The target is FAS-associated death domain protein from Otophysi.

Target sequence: MDKRGFRAMLLEISDKLTDDNVAKLKFLCTDVGIGKKKLEKIDTGIELFECLIERTAIGPENTELLRTLLDKVGQTVLIEKIDDYDRQTSRSPAGGLDAKERERINTATEVVVEQLGKKWPSVGRKLGLQQTQLEGIQEKHSRDLEEQVRELIRQWMRIKKENARVEDLIQALRDCKQNLTADLVERKLREL

Starting minibinder: DYEELMERYYRLLRLYYWLMEFARSLRGSGSPEDRELYKAAMRQMRRIARVIRKVMREMAKAAQ

Predicted starting complex, target first:
């Protein structure tokens, strides 16, 4: 059951990928462990996804890499297929983050990325990130404050998994006296 | 490298068989959603078949 639904989703995504999309996806996968020579030979999205499954980089209960990849190649419409799949499986004991909550966190993220600025490490500490993780984010994205904030939220969600709640993000903002940002997030969430 | 080509060939065959069985499961449904999914499966089968033929030619060259 899970395999049919997951692979059907991959089929739908693969069917809509352009050759340019596949080329960009292959480039983005160079550090996943597939091997450069194997990646060079892959011509289709469906074969690429099969290789990612073989490496356990994606699976029925692990769609985060796929989402990140599609975002980076600009295929936001195809991300909706992942959202639909994840929503359908959210009732499983092994399911991921609820789709409604993911939408709320995504909405909040856009506000936080625009508003938080240099205060993000303090917010990260309130969200439970370790100093070494915060330093890694700064080093990875040293000239891109927005990407640092996005990476902060991605790492927080990775830690919390299905327990991530937008209310915890809002509380962390308030704990760091980022009340205007928190107010804007709450307002944006009411518009959902 | 012939062993790498063989590994890829079998992966492609597994994908092709999965697509074929999946498309068969959609026959007779009548659902518009299932019909679109059937078409997507057939398109991917045609693409995979082309890749399989390419790999078979490369395997034939490597065997010489």
């Amino acid at each position: 059951m899970d395999k049919r639904g997951f692979r059907a989703m991959l089929l739908e995504i693969s069917d809509k990928l352009t050759d340019d999309n596949v080329a960009k996806l292959k480039f983005l996968c160079t550090d996943v462990g597939i091997g450069k020579k194997k990646l060079e030979k892959i011509d289709t999205g469906i074969e690429l996804f099969e290789c990612l499954i073989e490496r356990t980089a994606i699976g029925p209960e692990n769609t985060e890499l796929l989402r990140t990849l599609l975002d980076k190649v600009g295929q936001t419409v195809l991300i909706e297929k992942i959202d639909d799949y994840d929503r359908q499986t959210s009732r499983s004991p092994a399911g991921g983050l609820d789709a409604k909550e993911r939408e709320r966190i995504n909405t909040a993220t856009e506000v936080v990325v625009e508003q938080l600025g240099k205060k993000w490490p303090s917010v990260g500490r309130k969200l439970g990130l370790q100093q070494t993780q915060l330093e890694g984010i700064q080093e990875k994205h040293s000239r891109d404050l927005e990407e640092q904030v996005r990476e902060l939220i991605r790492q927080w969600m990775r830690i919390k998994k299905e327990n991530a709640r937008v209310e915890d993000l809002i509380q962390a903002l308030r704990d760091c006296k980022q009340n205007l940002t928190a107010d804007l997030v709450e307002r944006k969430l009411r518009e959902l | 490298d012939y062993e790498e080509l063989m590994e890829r060939y079998y992966r492609l065959l597994r994908l092709y068989y999965w697509l074929m069985e999946f498309a068969r499961s959609l026959r007779g449904s009548g659902s518009p959603e299932d019909r679109e999914l059937y078409k997507a499966a057939m398109r991917q089968m045609r693409r995979i078949a082309r890749v399989i033929r390419k790999v078979m030619r490369e395997m034939a060259k490597a065997a010489q």

All structures and binding changes described here are computational predictions rather than experimental observations.

Trial 1 mutates the binder's lysine 54 to arginine and is predicted to be neutral. The lysine only grazes target Asp43, whereas the arginine forms a salt bridge with it. An exposed charge pair may gain little over the same groups interacting with water. The starting design remains the incumbent.

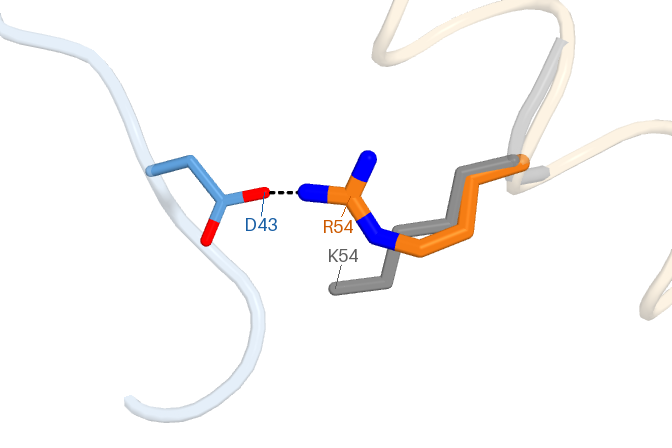
Lysine 54 to arginine beside target Asp43, with the old side chain in gray, the new one in orange and the target in blue. In every panel, a dashed line is a polar contact in that particular model; some don't hold up in repeat predictions, and the text doesn't count them.

Trial 2 combines arginine 11 to lysine, leucine 12 to histidine, alanine 40 to phenylalanine and arginine 43 to histidine, and the variant is far less likely to bind, by the model. In the incumbent, Arg11 pairs with target Glu47 and Glu54, Leu12 rests against that same Glu47, and Ala40 and Arg43 meet target Asp15. The variant cannot be placed reliably on the target, so its contacts are unknown and no single mutation can be blamed.

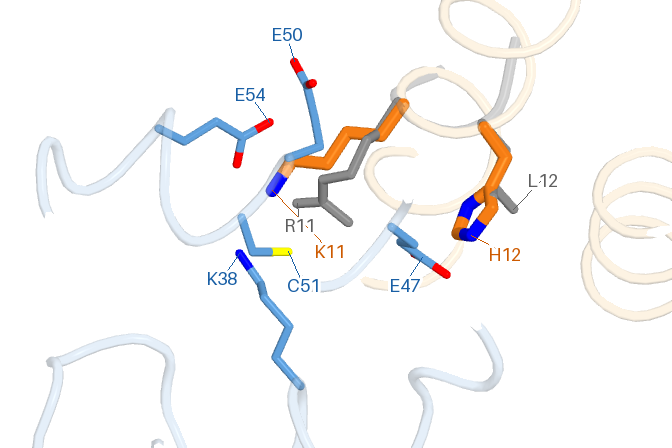
Arginine 11 to lysine and leucine 12 to histidine, overlaid on the earlier pose near target Glu47, Glu50 and Glu54.

Trial 3, alanine 40 to valine, is predicted to bind much more weakly. Valine keeps the contact with target Asp15 and adds target Leu11, while binder Phe22 gains target Arg4. However, binder Arg8 stops packing against target Glu47, and binder Arg11 loses its salt bridge to that residue and its packing with target Glu50. The branched side chain may be shifting the whole binder, at the expense of distant contacts.

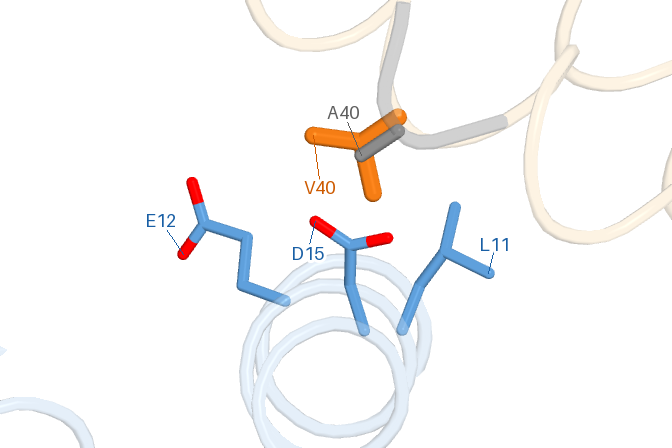
Alanine 40 to valine, with target Leu11, Glu12 and Asp15.

Trial 4 changes glutamine 44 to arginine, which makes binding far less likely, by the model. The glutamine lies against target Leu11, and the variant has no dependable bound arrangement. A longer, charged side chain plausibly fits poorly beside this hydrophobic residue.

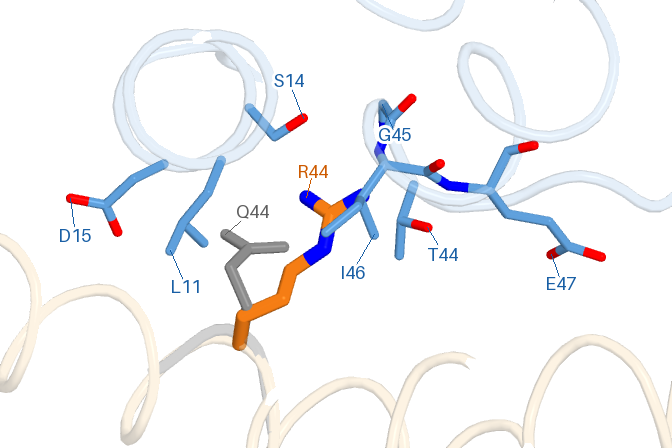
Glutamine 44 to arginine, overlaid on the earlier pose near target Leu11, Asp15 and Ile46.

In trial 5, arginine 47 to isoleucine is predicted to bind more tightly. The arginine, on the second helix, forms a salt bridge with target Asp19 and leans on target Thr44, while isoleucine merely brushes that threonine. These contacts do not explain the gain. The variant becomes the incumbent, carrying Ile47 forward.

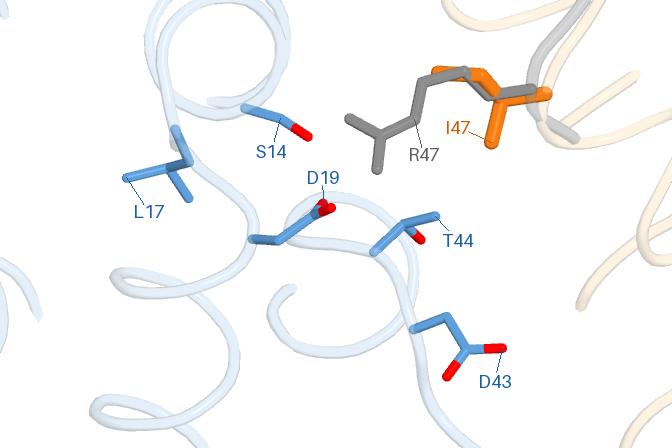
Arginine 47 to isoleucine, with target Ser14, Asp19 and Thr44.

Trial 6 takes arginine 43 to serine and is predicted to bind worse. Arginine forms a salt bridge with target Asp15, which the short, uncharged serine hardly reaches. The cost could reflect the lost pairing, the lost bulk or serine's weaker preference for helices. Arg43 stays.

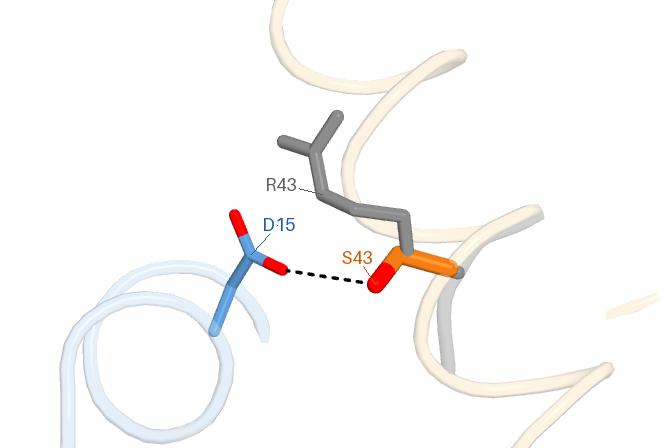
Arginine 43 to serine, beside target Asp15.

Trial 7 brings together leucine 15 to isoleucine, phenylalanine 22 to leucine, isoleucine 48 to histidine and valine 51 to leucine, and the set is predicted to be beneficial. On the first helix, Ile15 keeps the leucine's contacts with target Ile46, Glu47 and Glu50, while Leu22 holds target Ala8 but gives up target Leu11. On the second, His48 retains target Ile46 and adds packing and a hydrogen bond with target Thr44. Leu51 settles against target Asp43, where the valine only skimmed target Glu47.

Binder Trp18, though unchanged, now also lies against target Leu11 and Ile46 and hydrogen bonds to target Glu50. In exchange, binder Arg8 loses packing with target Glu47, and binder Gln44 loses a hydrogen bond to target Ser14. A closer fit around the target's hydrophobic patch may explain the gain, but no mutation can take the credit alone. All four pass into the new incumbent.

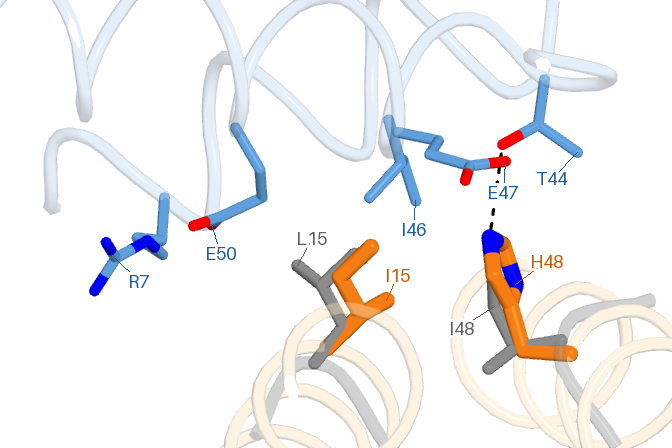
Leucine 15 to isoleucine and isoleucine 48 to histidine, with target Thr44, Ile46, Glu47 and Glu50.

Trial 8, with tyrosine 17 to phenylalanine, methionine 45 to arginine, histidine 48 to isoleucine and alanine 49 to glycine, is inferior by the score. Ile48 still touches target Ile46 but loses the histidine's hold on target Thr44. Hydrogen bonds from binder Trp18 to target Glu50 and from binder Gln44 to target Asp15 also disappear. This fits a useful role for His48, although the other mutations, which make no lasting target contact, could matter too: glycine in particular tends to destabilize helices.

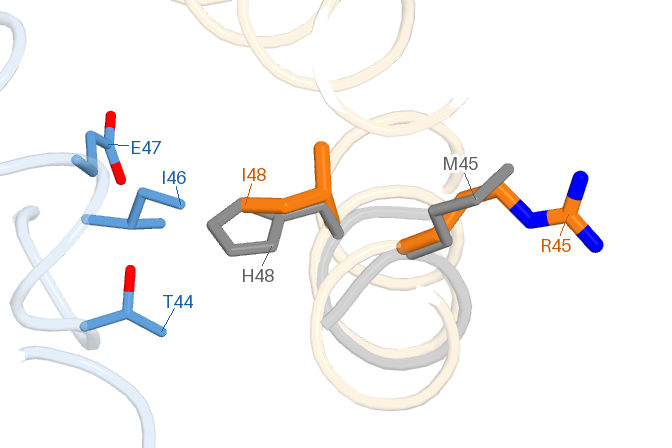
Histidine 48 to isoleucine and methionine 45 to arginine, with target Thr44, Ile46 and Glu47.

Trial 9 changes tryptophan 18 to leucine, methionine 20 to leucine, alanine 40 to valine and arginine 46 to proline, and is predicted to bind far worse. The tryptophan spans target Arg7, Leu11 and Ile46 and hydrogen bonds to target Glu50, and leucine preserves almost none of this. Val40 touches the same residues as the alanine, but that mutation is already costly alone in trial 3. Positions 20 and 46 make no regular target contact, though proline could disrupt the second helix.

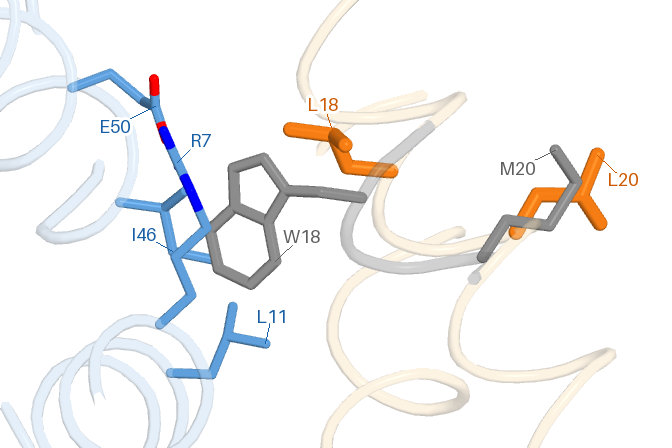
Tryptophan 18 to leucine and methionine 20 to leucine, with target Arg7, Leu11, Ile46 and Glu50.

In trial 10, arginine 11 to lysine, leucine 19 to aspartate, leucine 37 to isoleucine and arginine 43 to lysine are together predicted to be deleterious. The lysines keep the salt bridges to target Glu54 and Asp15, respectively, though Lys11 loses target Cys51. Asp19 largely abandons the leucine's packing against target Leu11 and Ile46, binder Trp18 loses both residues too, and Ile37 retains only target Glu12. Placing a charge against the hydrophobic patch is a likely cause, but it is not tested alone.

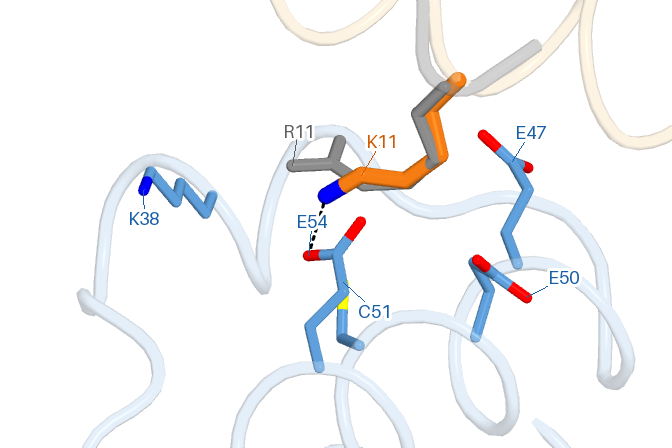
Arginine 11 to lysine, with target Glu50, Cys51 and Glu54.

Trial 11, arginine 43 to tyrosine, is predicted to bind about as well as the incumbent, which is kept. The salt bridge to target Asp15 goes, and tyrosine finds no stable contact in its place. That bridge therefore seems dispensable here, and the serine result, from an earlier incumbent, may reflect something besides charge.

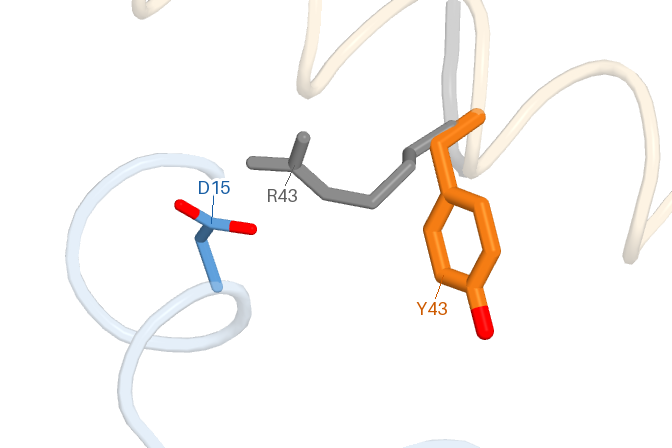
Arginine 43 to tyrosine, beside target Asp15.

Trial 12 combines arginine 8 to lysine, isoleucine 15 to valine, leucine 19 to phenylalanine and aspartate 34 to glutamate, and is predicted to bind more weakly. Lys8 reproduces the arginine's hydrogen bond to the backbone of target Lys41 and its salt bridges to target Asp43 and Glu47. Phe19 still covers target Leu11 and Ile46, and position 34 stays off the interface. The smaller Val15 loses target Glu47, and binder Glu4 loses its bridge to target Lys37, but such modest shifts point to no clear cause.

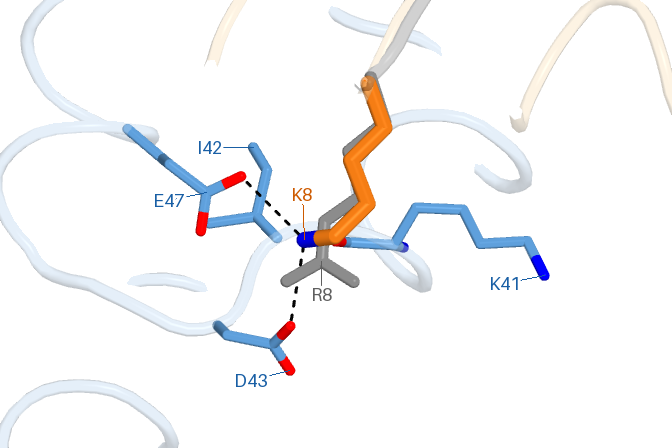
Arginine 8 to lysine, with the old binder overlaid on the new pose near target Lys41, Asp43 and Glu47.

Trial 13 mutates arginine 11 to histidine, aspartate 34 to serine, leucine 37 to alanine and alanine 40 to phenylalanine. By the model, this variant is much less likely to bind, and no trustworthy complex emerges. Histidine may fail to replace the arginine's bridge to target Glu54, alanine offers less surface to target Leu11 and Glu12, and phenylalanine adds bulk where even valine is poorly tolerated.

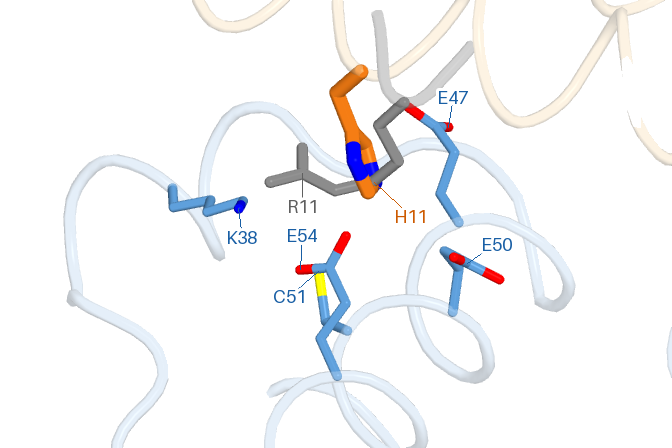
Arginine 11 to histidine, with target Glu50, Cys51 and Glu54.

Trial 14, with arginine 11 to proline, glutamate 33 to lysine, aspartate 34 to tryptophan and alanine 40 to leucine, is greatly inferior by the score. Its placement is too uncertain to read contacts from. Positions 33 and 34 make no persistent target contact in the incumbent, so the likelier causes are a helix-breaking proline in place of the bridge to target Glu54, and crowding of target Leu11 and Asp15 by Leu40.

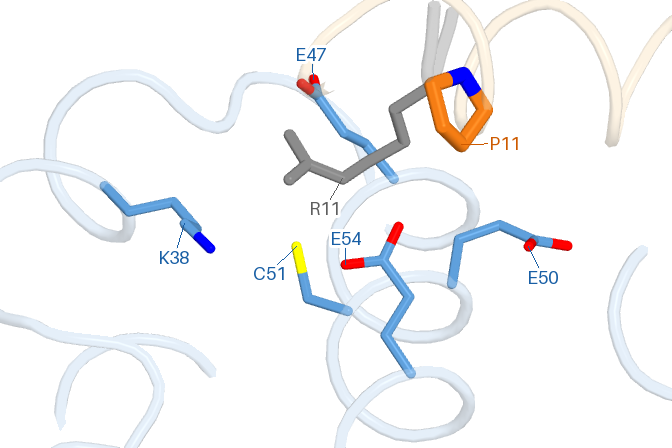
Arginine 11 to proline, overlaid on the earlier pose near target Glu50, Cys51 and Glu54.

In trial 15, glutamate 4 to serine is predicted to be neutral. The salt bridge to target Lys37 is lost and serine forms no lasting substitute, suggesting that this pair near the binder's N-terminus contributes little. The incumbent keeps Glu4.

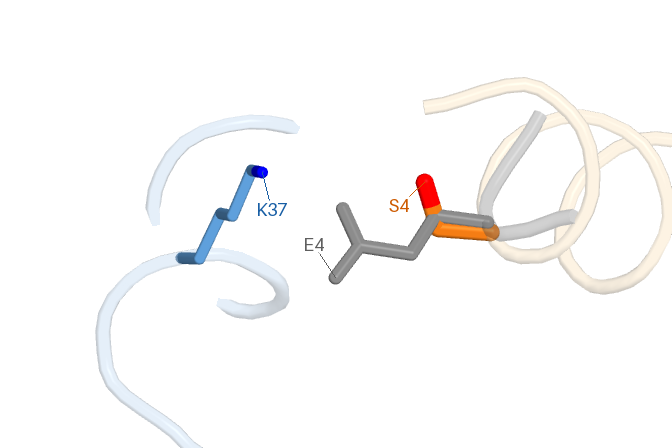
Glutamate 4 to serine, beside target Lys37.

The best design overall comes from trial 7 and is predicted to bind far better than the start, with a confidently modelled interface. It carries leucine 15 to isoleucine, phenylalanine 22 to leucine, arginine 47 to isoleucine, isoleucine 48 to histidine and valine 51 to leucine.

Final sequence: DYEELMERYYRLLRIYYWLMELARSLRGSGSPEDRELYKAAMRQMRIHARLIRKVMREMAKAAQ

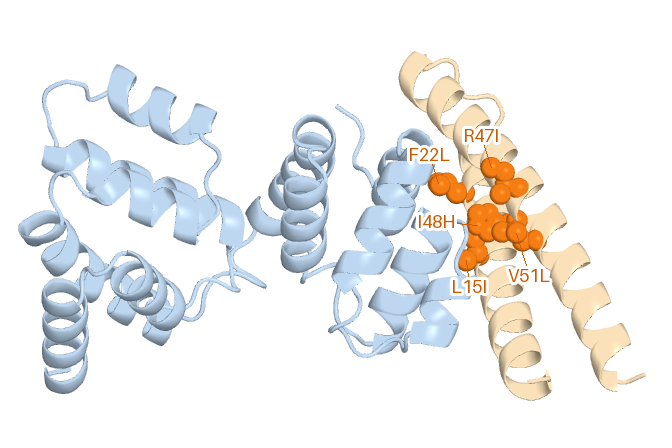
The final complex, with the target in pale blue, the binder in pale orange and side chains that differ from the start as orange spheres.

The predictions favor a binder that covers target Leu11 and Ile46 with nonpolar surface and hydrogen bonds around them. On the binder, that means a large aromatic at 18, aliphatic side chains at 15, 19 and 37, and Gln44 and His48 reaching target Asp15 and Thr44. Isoleucine is preferred to arginine at 47, and leucines at 22 and 51 complete the packing. Positive side chains at binder positions 8, 11 and 14 complement target Asp43, Glu47 and Glu54. Many of these preferences rest on modelled contacts and grouped mutations, while single mutations suggest that salt bridges from binder positions 4, 43 and 54 are optional.

The clearest things to avoid, by the model, are arginine at 44, serine at 43 and extra bulk at 40, where every variant that replaces alanine fares far worse. With less certainty, the predictions also disfavor a small residue at 18, a negative charge at 19, and proline or glycine within the helices.